# An antibody Fv against a bacterial mRNA interferase, swap by swap

Let us begin with the surface that the antibody covered. The target was a bacterial mRNA interferase, and the site was a patch of strands and loops where lysines and arginines lay among acidic, aromatic and aliphatic side chains.

Here is the target sequence: MTDFKQRDIYWIDLEPTKGAETRKLRPCVIIQSDLVNVQSRTVIVAPLLLQHKPWPFAVNLEPTEKNGLDKDRHINLKQLRAVDISRIGKKQGRLENRYKDPIKAALMIIFDL

And here is the starting design: VH: QVQLVQSGAEVKKPGSSVKVSCKASGYTFTSYNIEWVRQAPGQGLEWMGIIYTGDGDTDYNQRFKGRVTITADESTSTAYMELSSLRSEDTAVYYCARSPPKGISYYDLWGQGTLVTVSS VL: DIVMTQTPLSLSVTPGQPASISCRSSQSLLSDEGYGLLHWYLQKPGQSPQLLIYETSKRASGVPDRFSGSGSGTDFTLKISRVEAEDVGVYYCMQSRGRSDTFGQGTKLEIK

The two are predicted to dock like this:
Amino acid sequence: MTDFKQRDIYWIDLEPTKGAETRKLRPCVIIQSDLVNVQSRTVIVAPLLLQHKPWPFAVNLEPTEKNGLDKDRHINLKQLRAVDISRIGKKQGRLENRYKDPIKAALMIIFDL
Amino acid sequence: QVQLVQSGAEVKKPGSSVKVSCKASGYTFTSYNIEWVRQAPGQGLEWMGIIYTGDGDTDYNQRFKGRVTITADESTSTAYMELSSLRSEDTAVYYCARSPPKGISYYDLWGQGTLVTVSS
Amino acid sequence: DIVMTQTPLSLSVTPGQPASISCRSSQSLLSDEGYGLLHWYLQKPGQSPQLLIYETSKRASGVPDRFSGSGSGTDFTLKISRVEAEDVGVYYCMQSRGRSDTFGQGTKLEIK
Repeated sequence: MTDFKQRDIYWIDLEPTKGAETRKLRPCVIIQSDLVNVQSRTVIVAPLLLQHKPWPFAVNLEPTEKNGLDKDRHINLKQLRAVDISRIGKKQGRLENRYKDPIKAALMIIFDL
Repeated sequence: QVQLVQSGAEVKKPGSSVKVSCKASGYTFTSYNIEWVRQAPGQGLEWMGIIYTGDGDTDYNQRFKGRVTITADESTSTAYMELSSLRSEDTAVYYCARSPPKGISYYDLWGQGTLVTVSS
Repeated sequence: DIVMTQTPLSLSVTPGQPASISCRSSQSLLSDEGYGLLHWYLQKPGQSPQLLIYETSKRASGVPDRFSGSGSGTDFTLKISRVEAEDVGVYYCMQSRGRSDTFGQGTKLEIK
């Protein structure tokens, strides 16, 4: 199995399927620590939604060659989700290490820590 | 003269390994990923795996179950695919191809192919 | 794996006539970014495959405008408005939605 490392960005199917309804892929970042990646069929991810947002819990991203994004986005950490690894598609890129602290700060806000 | 040039044809015995090289020229090696595809005689195309040349990460077709190892040497702009524990069913032409770094794989440049023949 | 099914598997066309090749996927190939996940290649006799159409309908560099791609969801079509002798070969569709890229079986185009 491919290791899904923290801050990797993958295209992930987050939509539920109802009958013949179409599933859509979107870029998501792996949030969970690599230390908890043991014998798990799920990974915790957050979607990368379009545009920057002024919210203190939104982590705004700029496109770079390393992260592979082509538009401004934000990490929506209110939409953390555990997903089965079967939902994971192609790797888009990897989020720069400088976002670790903003993500931590945003999570502390969301969970009142 | 943007191109991918592969190593020459090889004849191998069952149980051995083969390592095919793919040298990129005319473009920045780390700006595109390298993917490997094979084609058995008279058959279609089968994806084997990818190396993300920007960070060296890899992903493989699970049907090969650890027999495939893809590597790259940025200093020589060369990718390699090694297939171990060869069987007669591995007789095929092996292609390298580049894909954009955006996570959507389409191959806009292909190597010339490397015939690997596995015979007892 | 996502199964890609091409029809027809072979095609014999008089020069100057149109040709149409269908490709059907076992799963939808839509994305919320509008990126196409279905691509077309031509493998001419004795050559490596070459990209014709990417992201459903975009022509690769150097591909004549007589080639067009269309479709959505699970059903996709490659059309050649006027077949020429240089179009002989095997056409493959490929999906890039899944972890593994998968190809159709190929459609062999011959000149009558």

Every structure and every change in binding you will meet was computed from modelled interfaces, and none was measured. Binder residues carry VH or VL, the others belong to the target, and numbering runs sequentially along each chain. Each variant was built on, and compared with, the best design so far, which we will call the baseline.

## VH K102N/VL D101E

With VH K102N/VL D101E, the binder was expected to bind about as tightly, so the baseline stood. In CDR-L3, VL E101 kept the salt bridge to target K90. In CDR-H3, the backbone hydrogen bond from VH 102 moved from target Q92 to W11, while VH G103 and VL G98 lost theirs.

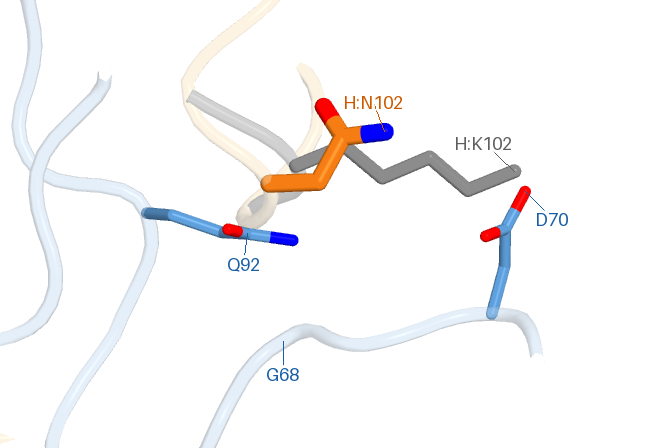
VH K102N, with the old side chain in gray, the new one in orange, and target G68, D70 and Q92 in blue. Each close-up shows one of several predicted models, with close polar atoms joined by dashes; the discussion ignores those that don't recur across predictions.

## VH D59H/VL L30V

Introduced together, VH D59H/VL L30V improved the predicted affinity and became the baseline. In CDR-L1, VL V30 rested against target K24 as well as T22. VH 59, in CDR-H2, only grazed the target before and after. Elsewhere, VH D57 gained a salt bridge to target K5, and VL R99 traded packing on I88 for hydrogen bonds to the I85 and I88 backbone. We cannot credit either swap alone.

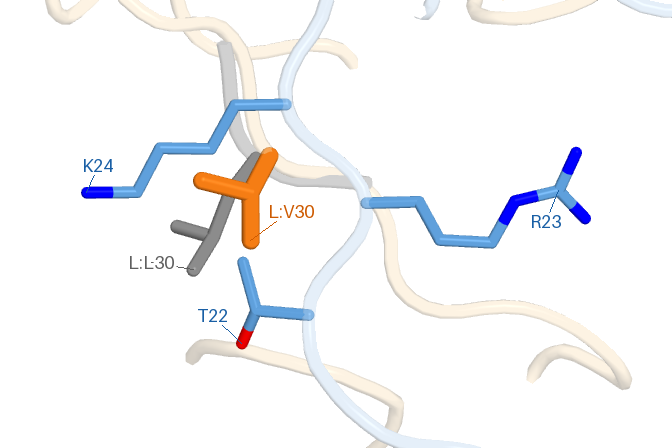
VL L30V beside target T22, R23 and K24.

## VH D55P

Carrying VH D55P, the binder was impaired in predicted binding. This CDR-H2 aspartate had formed a salt bridge with target K91, which proline hardly reached, and VH D57 lost its bridge to K5. The missing charge may have been responsible, or proline's constraint on the loop.

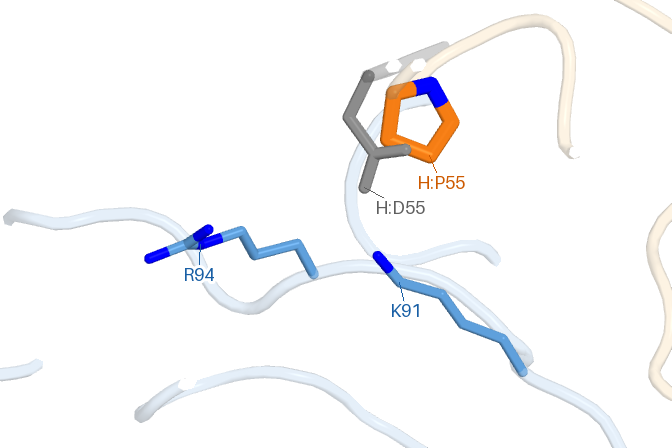
VH D55P with target K91 and R94.

## VH Y52G/VL G98N

The VH Y52G/VL G98N change hurt modelled binding. In CDR-H2, VH Y52 had lain against target K91 and hydrogen-bonded to its backbone, whereas glycine made no lasting contact. VL N98 kept the backbone bond to target K90, so suspicion fell on the lost tyrosine, though the pair could not prove it.

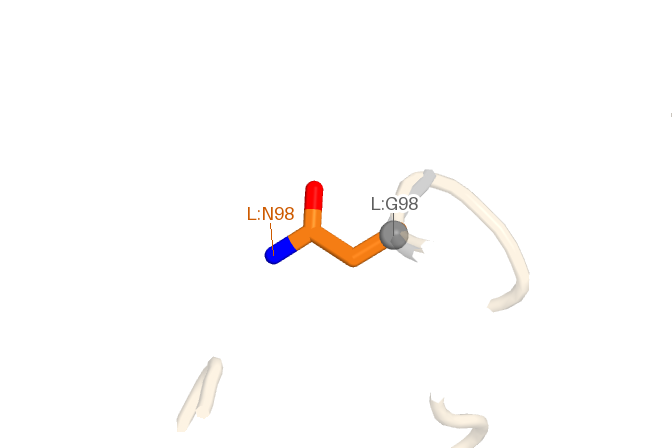
VL G98N, with no target residue near enough to be drawn.

## VH Y52L

Given VH Y52L alone, computed binding dropped sharply. The binder could no longer be placed reliably, leaving us no new contacts to read. Branched leucine plausibly could reproduce neither tyrosine's flat packing nor its hydrogen bond at target K91.

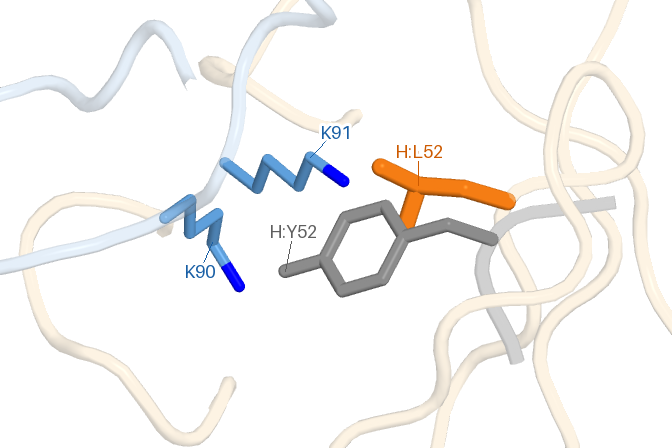
VH Y52L near target K90 and K91.

## VH D55W/VL V30W

With VH D55W/VL V30W, the binder was expected to bind less tightly. VH W55 spread over target K91, Q92 and G93 but gave up the salt bridge. VL W30 left target T22 and K24 and merely brushed L25. The links from VH D57 to K5 and VL R97 to R23 also went. Added bulk apparently did not repay these losses.

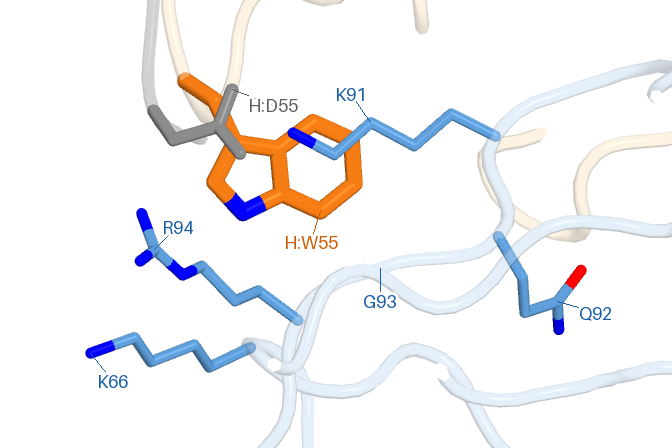
VH D55W among target K66, K91, Q92, G93 and R94.

## VH Y52D/D55R

Introducing VH Y52D/D55R severely compromised the predicted affinity. No trustworthy pose emerged, so we can only infer why: the ring against target K91 was gone, and a positive charge had replaced an acid paired with that same lysine.

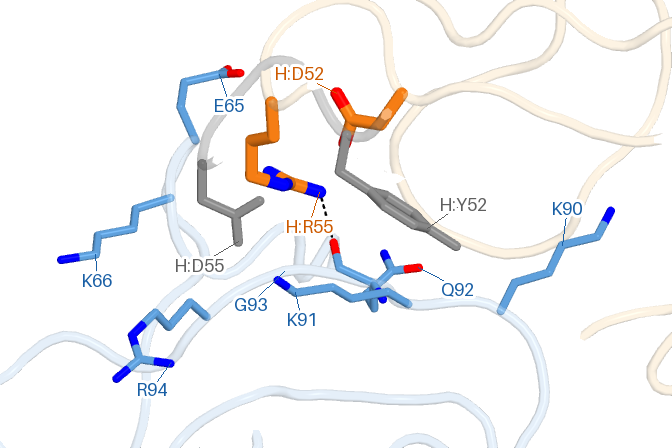
VH Y52D/D55R with target E65, K66 and the stretch from K90 to R94.

## VH S31N/VL D101W

Carrying VH S31N/VL D101W, the binder fell below the baseline in modelled binding. VH 31, in CDR-H1, lost its hydrogen bond to target E65. VL W101 still touched target K90 but could not pair with its charge, and neighbouring VL G98 and VL R99 let go of K90 and F4, respectively. New VH contacts with K90 and G68 seemingly failed to compensate.

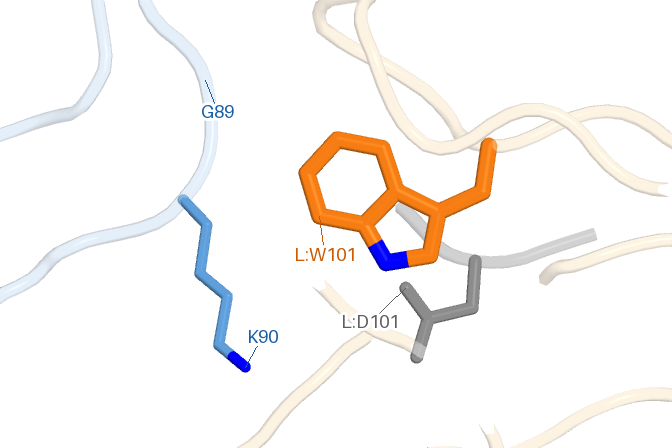
VL D101W beside target G89 and K90.

## VH Y52L/K102R

The VH Y52L/K102R change hurt predicted binding badly. In the baseline, VH Y52 had held target K91 and the VH K102 backbone had bonded to W11; this variant had no dependable pose. Leucine alone had done similar damage, so all we learned about arginine was that it offered no rescue.

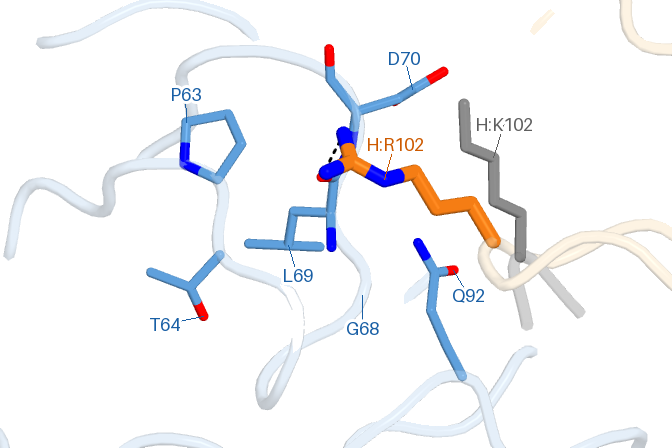
VH K102R with target P63, T64, G68, L69, D70 and Q92.

## VL L37F

Given VL L37F, computed binding rose greatly, and this variant became the baseline. The CDR-L1 leucine had scarcely reached target L25, while phenylalanine packed against both L25 and W11. The larger ring probably filled space over this hydrophobic patch.

Notice that contacts shifted farther away, too. VH E35 gained a salt bridge to target K90, VH P101 met E65, and VH K102 met T64. Meanwhile, VL V30 left target K24, and VL D32 lost its backbone bond to L25 and its packing on R26.

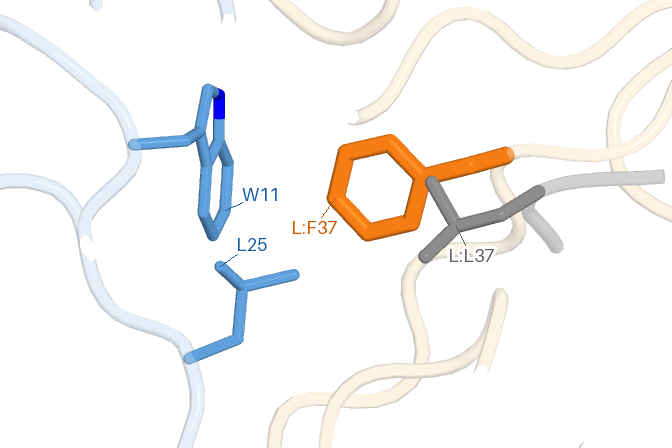
VL L37F with target W11 and L25.

## VH D57S

With VH D57S, the binder was expected to bind about as tightly, and the baseline stayed. The CDR-H2 aspartate had bridged target K5 and K91 but sat near the like charge of D8. Serine hydrogen-bonded to K91, so lost attraction and relieved repulsion may have cancelled.

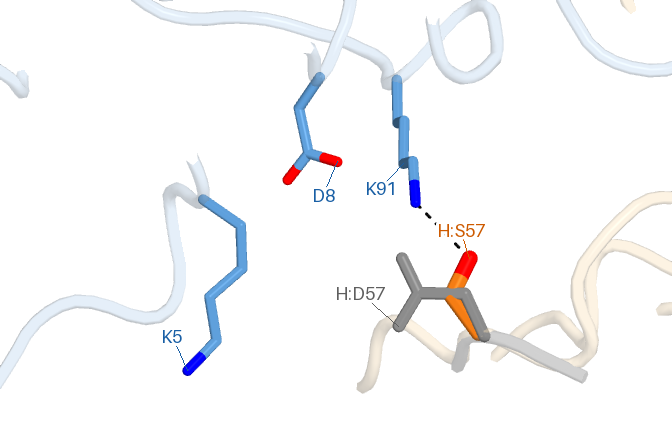
VH D57S among target K5, D8 and K91.

## VH E35W/Y52Q

Introduced into the binder, VH E35W/Y52Q roughly conserved the predicted affinity and was not carried forward. VH W35 replaced the salt bridge to target K90 with packing, and VH Q52 only skimmed K91, Q92 and G93. VL G98 gained a backbone bond to K90, and VL R99 settled against G89. So a ring at VH 52 was dispensable in this setting, for reasons the contacts did not fully explain.

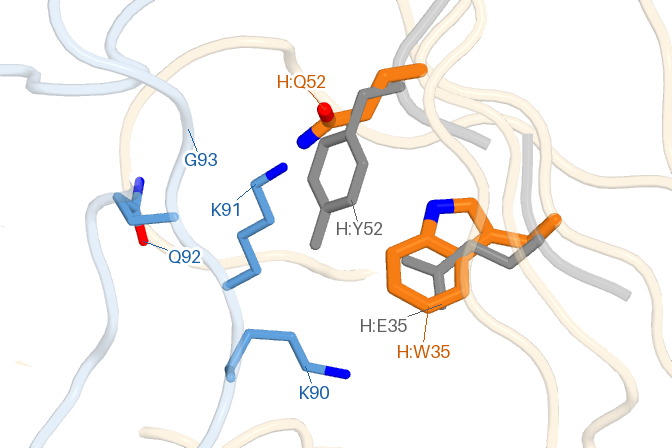
VH E35W/Y52Q along target K90, K91, Q92 and G93.

## VH Y52F/H59D

Carrying VH Y52F/H59D, the binder improved in predicted binding and became the baseline. VH F52 gave up the hydrogen bond to target K91 but lay across K91, Q92 and G93. VH 59, an aspartate again, left target Y10, which the histidine had by then engaged, and packed against K91.

VL D32 also gained a salt bridge to target K24, while VL R99 exchanged its bonds to I85 and I88 for packing on G89. Broader ring contact or an acid near K91 could have helped, but neither swap was tested alone.

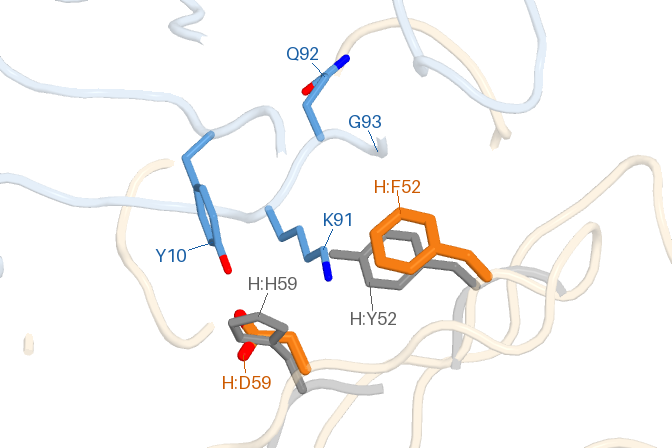
VH Y52F/H59D with target Y10, K91, Q92 and G93.

## VL E33Y/Y35H

The VL E33Y/Y35H change greatly hurt modelled binding and left the pose uncertain. Consider what these CDR-L1 residues had been doing. VL E33 had bridged target R26 and R73, and VL Y35 had packed against W11 and hydrogen-bonded to D70. Losing either role could have been costly.

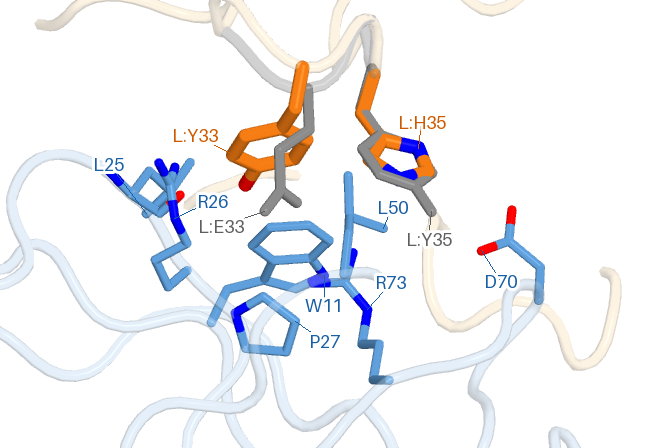
VL E33Y/Y35H laid onto the earlier design's pose, with target residues including W11, R26, D70 and R73.

## VH P101K/K102R

Given VH P101K/K102R, predicted binding stayed about level, and the baseline was kept. VH 101 still rested on target E65, and VH 102 still covered T64, E65, G68, L69 and D70. Despite those nearby acids, the extra positive charge in CDR-H3 formed no salt bridge.

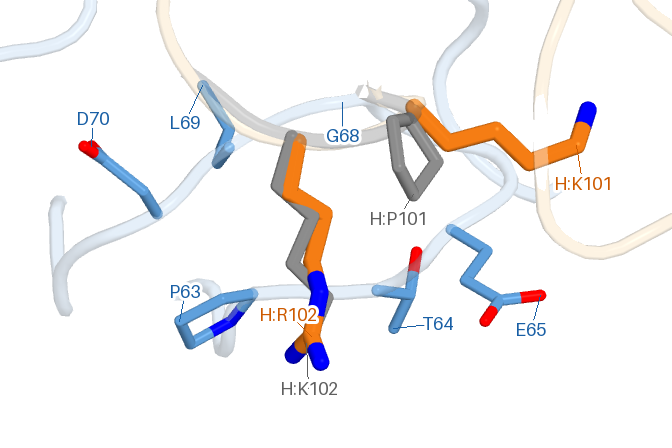
VH P101K/K102R beside target P63, T64, E65, G68, L69 and D70.

## The design with VH Y52F and VL L30V/L37F

That brings us to the best design overall, predicted to bind far better than the start, with a confidently modelled interface. It carried VH Y52F and VL L30V/L37F, with VH 59 back at its original aspartate.

Here is its sequence: VH: QVQLVQSGAEVKKPGSSVKVSCKASGYTFTSYNIEWVRQAPGQGLEWMGIIFTGDGDTDYNQRFKGRVTITADESTSTAYMELSSLRSEDTAVYYCARSPPKGISYYDLWGQGTLVTVSS VL: DIVMTQTPLSLSVTPGQPASISCRSSQSLVSDEGYGFLHWYLQKPGQSPQLLIYETSKRASGVPDRFSGSGSGTDFTLKISRVEAEDVGVYYCMQSRGRSDTFGQGTKLEIK

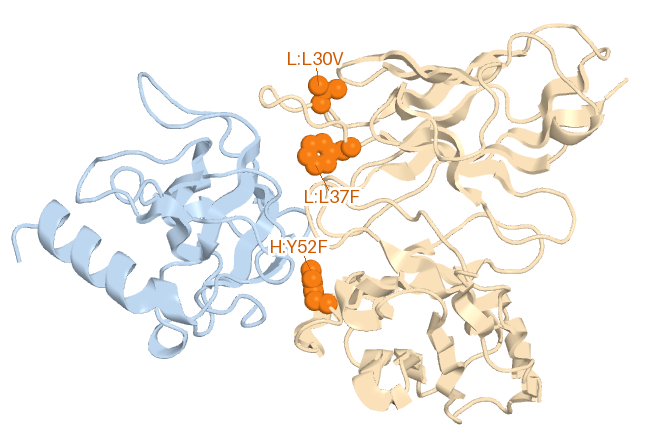
The whole final complex, with the target in pale blue, the binder in pale orange, and the side chains that differ from the start as orange spheres.

So what did this target want from a binder? Most clearly, the predictions favored phenylalanine at VL 37, against target W11 and L25. They also favored a flat ring at VH 52, along K91 to G93, where the hydroxyl was unnecessary and glutamine passed in one paired swap.

Around those rings, the favored design met the target's basic residues with acids: VL D32 and VL E33 at K24, R26 and R73, VH E35 and VL D101 at K90, and CDR-H2 aspartates near K91. There was latitude at VH 57, VH 101 and VH 102, and for glutamate at VL 101.

The predictions argued directly against leucine at VH 52 and proline at VH 55. From paired swaps, with less certain blame, they also discouraged glycine or aspartate at VH 52, arginine at VH 55, tryptophan at VH 55, VL 30 or VL 101, and giving up VL E33 and VL Y35 together.